Redesigning a minibinder against the methyltransferase RsmD

The target is the 16S rRNA (guanine(966)-N(2))-methyltransferase RsmD from Bacteroidota.

Target sequence: MRIIRGRNKGKILNAPKNLPIRPTTDMAKEGIFNILENHFEWDSIMALDLFCGSGNISFELASRRCHNITSVDSHPNCIRHINKISKELEYNEIQTVLADAMVYLSRQKIKWDFIFADPPYDFNNYKELIFKSIERLENNGIFILEHGGNNNFHEYENLKSTRKYGSVRVSVFQKSSISSNS

Starting minibinder sequence: DTSRFLERLKKILGEDRFDEFLMSFFDEMTKNGKFIYFHNGIISLTEEDFPELLKFLKEFLKK

Here is the predicted structure of the unmutated complex.
């Protein structure tokens, strides 16, 4: 994986081989950030990266000078890796939390402009994840969910799009400030 | 501070016992629904959580 834009553009981010992560493709990452293009002034938003793994999305956010990034993962070695790379790149925008992502999310009272989630393939609580993530968005905030092809979320009113990138799908949810609009 | 304490503990226990202790402590914290925050890569424990670290260390050292 490599940084696409901003600080350290083109730098290759190698995850340690012993991390229990699945690699996000460059195509999926590029697609995610193309969706976000022109949506945010990065230096003034708060972002939450749930199930952050090796930090691929978090590092891209920091490279684009996202104001404040919270990166949550339950695996200590993922957190250690992100902290190491953040120090090397001087990405002070990234703060990490060792926690179960669902427990962390359920206890938050603050809101984020952008939330990303890439739960493991065997994750089975998408309804709660989507509901809680949308609840924690600021008005006009965006939640992006990476998931497998066996899941669809057509019944969700906040769903704006779903795009396929190889074997994965990226679903985009947006919180409107106009609650009566259906 | 917590980071300096853990560095000293690592020198006393050695890498293998220290890793066993730290992983067990992290498991206990997350099992109880607590979070471990890192600010600029430095572990941050609350005043309430640092005594739990010490209690857990005491039990660990009895083994």
């Amino acid at each position: 994986m490599r940084i696409i834009r901003g600080r350290n553009k083109g730098k290759i981010l190698n995850a340690p081989k012993n991390l229990p992560i699945r690699p996000t493709t460059d195509m999926a990452k590029e697609g995610i950030f193309n969706i976000l293009e022109n949506h945010f002034e990065w230096d003034s938003i708060m972002a939450l990266d749930l199930f952050c793994g090796s930090g691929n999305i978090s590092f891209e956010l920091a490279s684009r000078r996202c104001h404040n990034i919270t990166s949550v993962d339950s695996h200590p070695n993922c957190i250690r890796h992100i902290n190491k790379i953040s120090k090397e790149l001087e990405y002070n925008e990234i703060q990490t939390v060792l926690a179960d992502a669902m427990v962390y999310l359920s206890r938050q009272k603050i809101k984020w402009d952008f939330i990303f989630a890439d739960p493991p393939y065997d994750f089975n609580n998408y309804k709660e994840l989507i509901f809680k993530s949308i609840e924690r968005l600021e008005n006009n905030g965006i939640f992006i969910l990476e998931h497998g092809g066996n899941n669809n979320f057509h019944e969700y009113e906040n769903l704006k799009s779903t795009r396929k990138y190889g074997s994965v799908r990226v679903s985009v949810f947006q919180k409107s400030s106009i609650s009566s609009n259906s | 501070d917590t980071s300096r304490f853990l560095e000293r503990l690592k020198k006393i226990l050695g890498e293998d016992r220290f890793d066993e202790f730290l992983m067990s402590f992290f498991d206990e914290m997350t099992k109880n629904g607590k979070f471990i925050y890192f600010h600029n890569g430095i572990i941050s424990l609350t005043e309430e959580d640092f005594p739990e670290l010490l209690k857990f260390l005491k039990e660990f050292l009895k083994k």

All structures here are computed rather than measured, so read every effect on binding as a prediction.

For the first variant, F38V, binding to the target probably stays about the same. The binder's Phe38 sits on a strand, resting against target Ile79 and sharing a backbone hydrogen bond with target Thr96. Valine keeps both contacts and also meets target Asn83, while the adjoining binder loop rearranges its hydrogen bonds. A smaller side chain that suits a strand seems able to do the same job. The starting design stays in place.

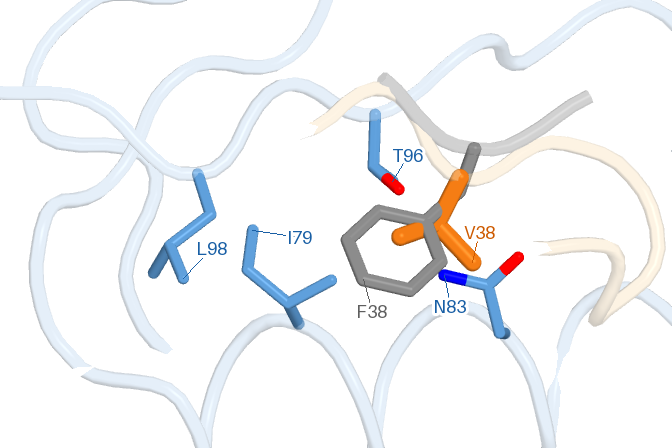
F38V near target Ile79, Asn83 and Thr96, with the old side chain in gray, the new one in orange and target residues in blue. The close-ups each come from a single predicted structure, whose polar contacts are dashed; the text goes by what most predictions agree on, which may be fewer bonds.

Next is F35I, and predicted binding improves greatly over the starting design. In this binder loop position, phenylalanine and isoleucine touch the same target residues: Ala99, Val103, Tyr104 and Arg107. Elsewhere, binder Tyr37 gains contact with target Tyr104, and binder His39 loses a hydrogen bond to target Gln95. The compact, branched isoleucine may fit this largely nonpolar patch better and let Tyr37 settle against it. F35I is carried forward.

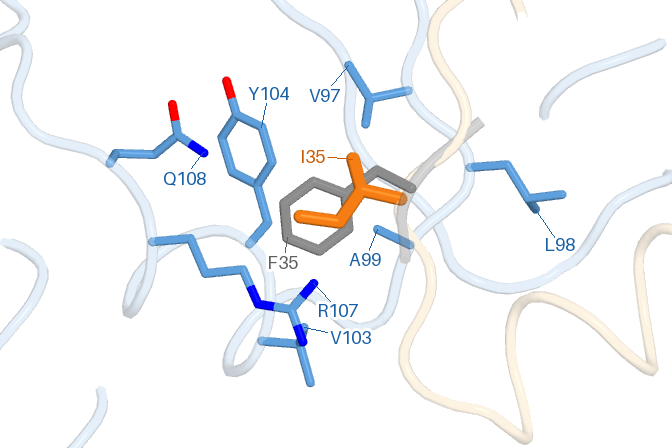
F35I beside target Ala99, Val103, Tyr104 and Arg107.

Versus the best design so far, the D19E variant is probably an equally good binder. Asp19, on the binder's second helix, forms a salt bridge with target Arg80. Glutamate offers the same charge on a longer arm and keeps the bridge, so either reach appears adequate. Asp19 is retained.

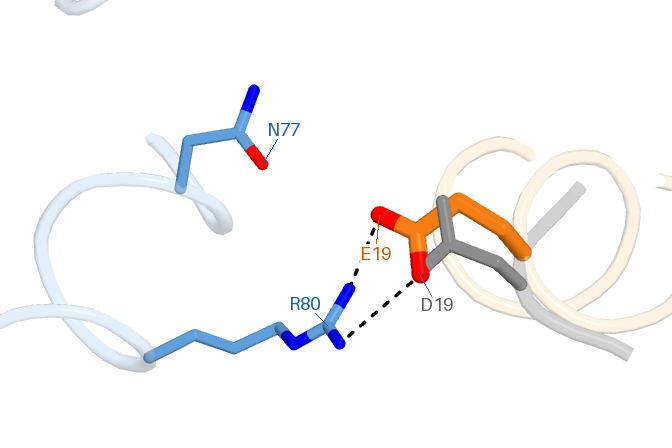
D19E near target Asn77 and Arg80.

Against the best design so far, the F38Y variant loses heavily on predicted affinity. Binder Phe38 lies against target Ile79 and Thr96, and tyrosine adds only a hydroxyl to its ring. The modeling yields no reliable bound arrangement for this variant, however, so there are no new contacts to explain the drop. Phe38 stays.

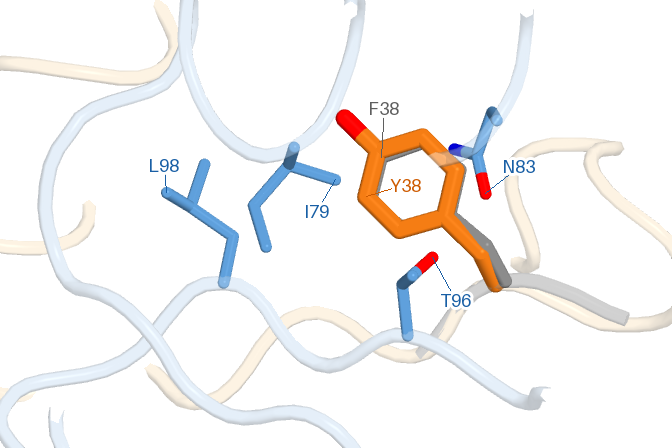
F38Y with target Ile79, Asn83, Thr96 and Leu98.

With N40Q, the modeled grip on the target neither tightens nor loosens appreciably. Asn40, in the binder loop after the strand, only grazes target Asn92. The longer glutamine makes fuller contact there, and its backbone hydrogen bonds to target Gln95. Such polar contacts may gain little over contact with water, and the substitution is set aside.

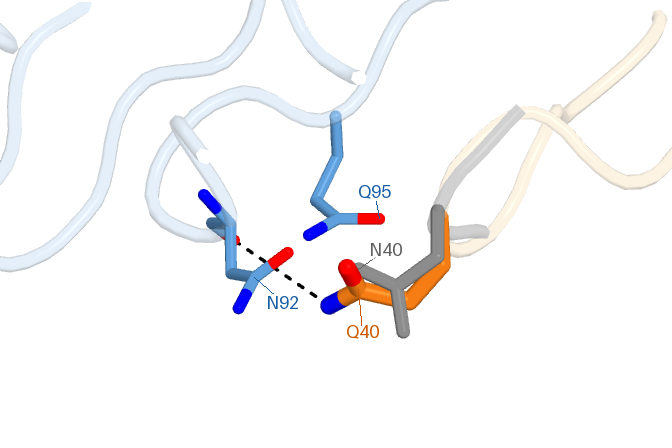
N40Q next to target Asn92 and Gln95.

For the F26L/G33R variant, binding probably improves. On the binder's second helix, leucine takes over the nonpolar contacts that Phe26 makes with target Pro76 and Leu98. In the following loop, Arg33 keeps the backbone hydrogen bond from Gly33 to target Arg107 and adds a side chain that lies against target Val103, though it also brings a positive charge near Arg107. A better fit at 26, the extra contact at 33, or both could account for the gain. The two substitutions are carried forward together.

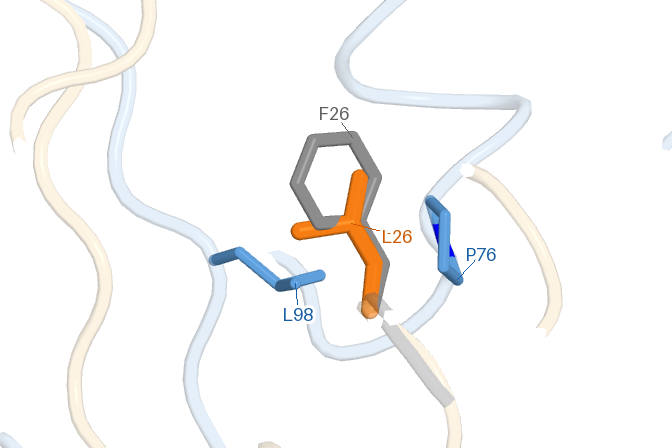
F26L against target Pro76 and Leu98.

Next comes D27H/I35E, and relative to the best design so far, predicted binding deteriorates sharply. On the binder helix, His27 largely gives up the contact Asp27 has with target Pro76. Binder Glu35 forms a salt bridge with target Arg107 and still meets Ala99 and Tyr104, but it loses Val103. A carboxylate is costly to strip of water, so placing one in this nonpolar patch plausibly outweighs the bridge, although His27 may share the blame. Neither is kept.

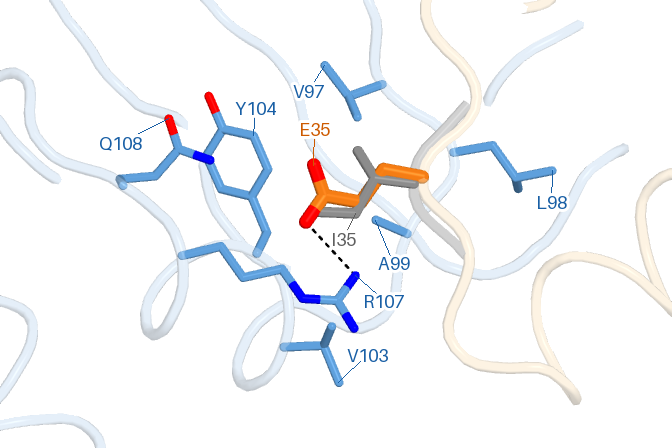
I35E among target Ala99, Val103, Tyr104 and Arg107.

Versus the best design so far, the L26E variant is probably the weaker binder. Like leucine, binder Glu26 touches target Pro76 and Leu98, and it adds a salt bridge to target Arg80. But binder Asp19 loses its own bridge to that arginine, and the backbone of binder Asn40 loses a hydrogen bond to target Gln95. The apparent result is that one bridge merely replaces another while a charge lands on a greasy surface. Leu26 remains.

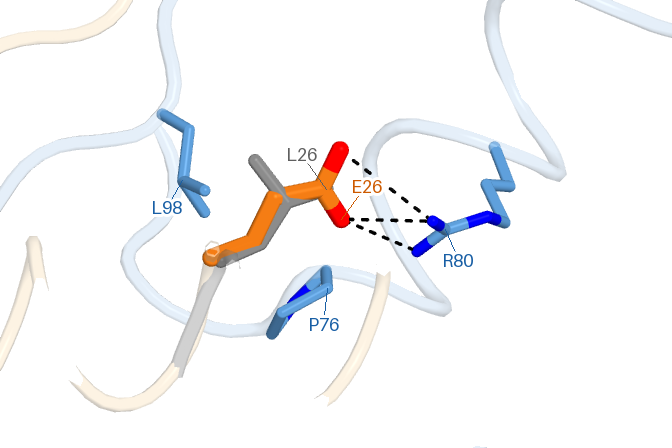
L26E with target Pro76, Arg80 and Leu98.

The R33E variant roughly ties with the best design so far on predicted affinity. Binder Glu33 preserves the contact with target Val103 and the backbone hydrogen bond to target Arg107, and it removes the pairing of like charges. Since reversing the charge matters so little, this position probably contributes through its backbone and the nonpolar stem of its side chain. Arg33 is retained.

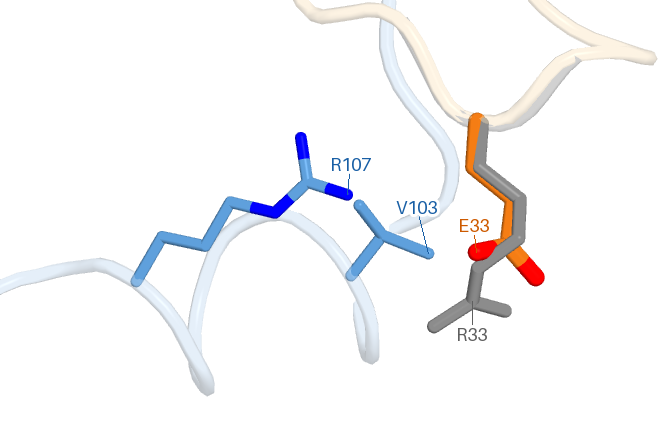
R33E beside target Val103 and Arg107.

The modeled grip of the D27F/I36E variant loosens drastically. In the best design so far, binder Asp27 touches target Pro76, while binder Ile36, on the strand, both leans on target Leu98 and pairs with its backbone. No trustworthy complex emerges for the variant. Glutamate favors strands less than isoleucine and is a poor neighbor for leucine, but that explanation is a guess, and the bulky Phe27 could also be responsible. Both are dropped.

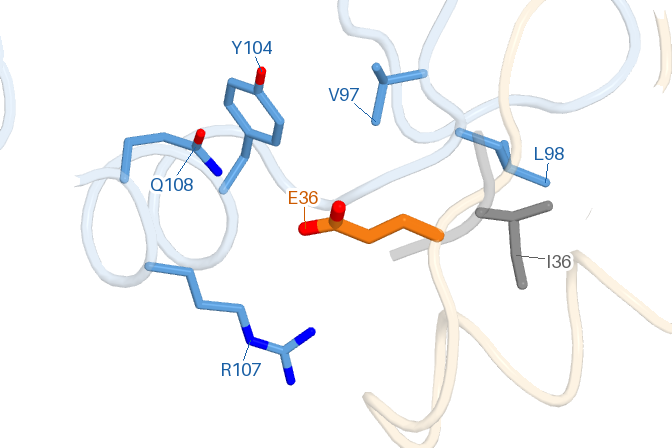
I36E near target Val97, Leu98 and Tyr104.

For the H39N variant, binding probably persists unchanged. Histidine and asparagine alike only brush target Gln95 from this binder loop. The neighboring Asn40 loses its backbone hydrogen bond to Gln95 at no evident cost, which suggests that the loop bears little of the load. His39 stays.

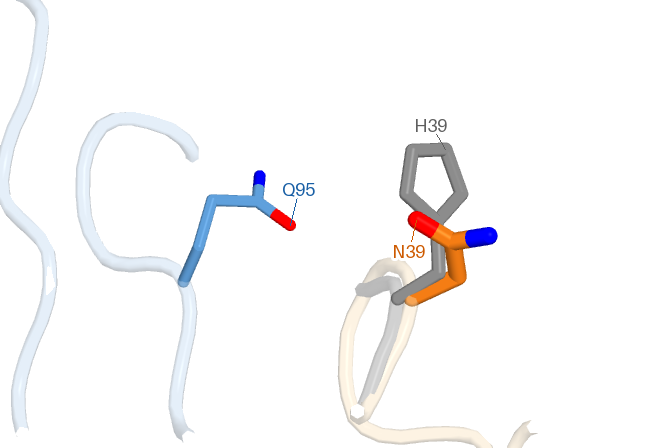
H39N next to target Gln95.

F38Y now returns, on a design that also carries F26L/G33R, and predicted binding holds level with the best design so far. Binder Tyr38 reproduces phenylalanine's contacts with target Ile79 and Thr96, including the backbone hydrogen bond, while binder Asn40 loses its bond to target Gln95. The earlier collapse therefore cannot mean that tyrosine never fits here. It may reflect the different background or uncertainty in the modeling, and the contacts do not settle which. Phe38 is kept.

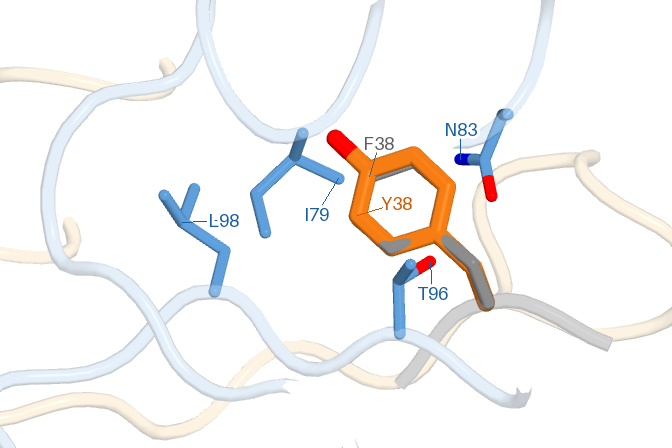
F38Y on the F26L/G33R background, with target Ile79, Thr96 and Leu98.

Versus the best design so far, the I36Y/H39Y variant is probably the weaker binder. Binder Tyr36 maintains both the backbone pairing and the side chain contact with target Leu98, and binder Tyr39 meets target Gln95 more fully than histidine does. Binder Thr30 gains contact with target Ala99, while the bond from binder Asn40 to Gln95 is lost. These contacts do not clearly explain the decline. Isoleucine's shape may suit position 36 better, but neither substitution is tested alone, and neither is kept.

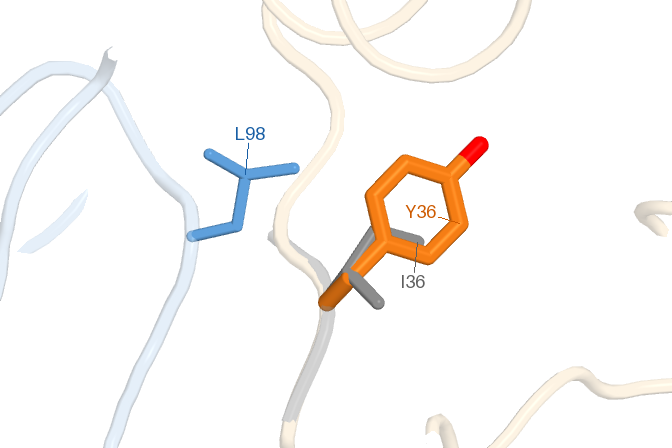
I36Y against target Leu98.

Against the best design so far, the D27S variant comes out about even on predicted affinity. Serine on the binder helix scarcely reaches target Pro76, which aspartate does contact, so that contact appears dispensable. This hints that the earlier double substitutions suffered at positions 35 and 36, though a large ring at 27 could do harm that serine does not. Asp27 remains.

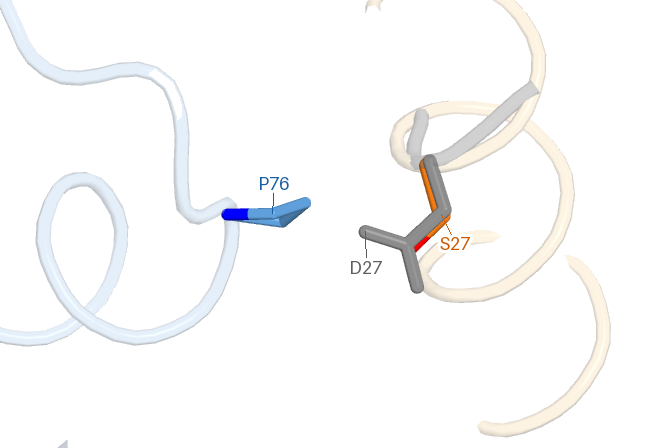
D27S near target Pro76.

The modeled grip of the T30V variant tightens. In the best design so far, Thr30 on the binder's second helix rests against target Ser74. Valine is nearly the same shape, with a methyl in place of the hydroxyl, and it touches target Leu98 as well as Ser74. It likely extends the nonpolar cover that binder Leu26 and Ile36 give to Leu98. T30V is carried forward.

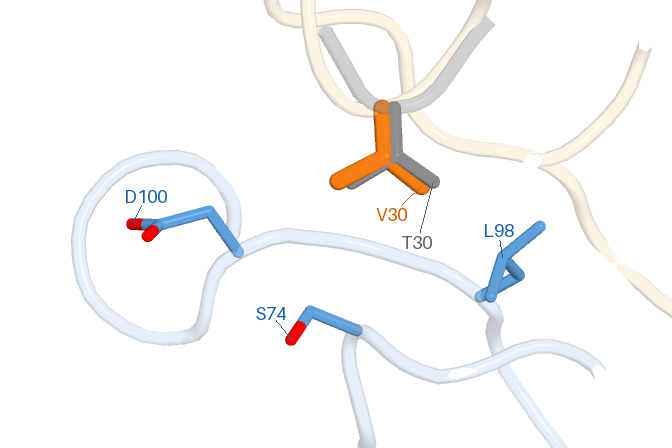
T30V with target Ser74, Leu98 and Asp100.

For the K34F variant, binding probably deteriorates severely. Lys34, in the binder loop leading into the strand, only skims target Leu98, Ala99 and Arg107, and phenylalanine skims just the first two. Binder Val30 gains contact with target Ala99 and binder Phe38 with target Leu98, so the contacts offer no clear reason for so large a loss. The ring might disturb the loop's shape. Lys34 stays.

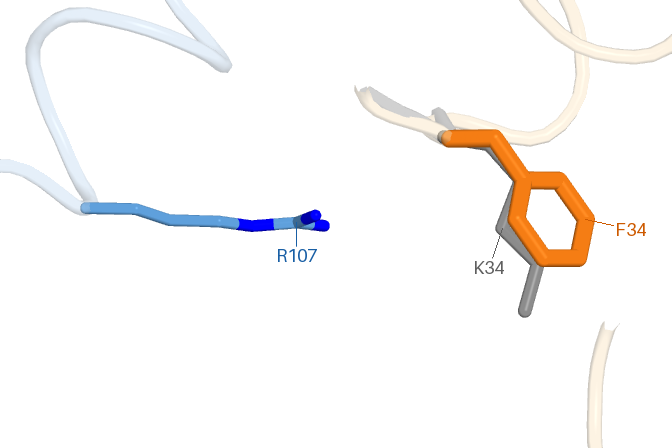
K34F near target Arg107.

The best design overall carries F26L, T30V, G33R and F35I. It is predicted to bind far better than the starting design, and its interface is modeled with confidence.

Final sequence: DTSRFLERLKKILGEDRFDEFLMSFLDEMVKNRKIIYFHNGIISLTEEDFPELLKFLKEFLKK

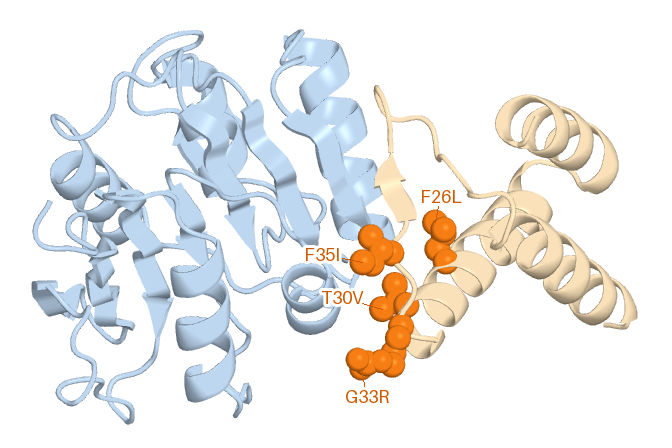
The final complex, with the target in pale blue, the binder in pale orange and side chains that differ from the start as orange spheres.

Against this target, the predictions favor a binder strand that pairs with the backbone of target Thr96 and Leu98, flanked by compact nonpolar side chains. Binder position 35 does best with isoleucine against target Ala99, Val103, Tyr104 and Arg107. Leu26, Val30 and Ile36 surround target Leu98, with Met23 and Leu26 covering target Pro76. Binder Tyr37 lies against target Val97 and Tyr104, and position 38 accepts phenylalanine or valine against target Ile79, while tyrosine there gives mixed results.

At the edges, the predictions allow more freedom. Either acidic residue at binder position 19 pairs with target Arg80, and a long side chain of either charge at 33 reaches target Val103. Serine at 27 and modest polar swaps at 39 and 40 make little difference. The predictions disfavor glutamate at 26 and phenylalanine at 34 and, less certainly because other substitutions came with them, glutamate at 35 or 36 and tyrosine at 36. In these models, a new salt bridge is a poor trade for a well-fitted nonpolar side chain.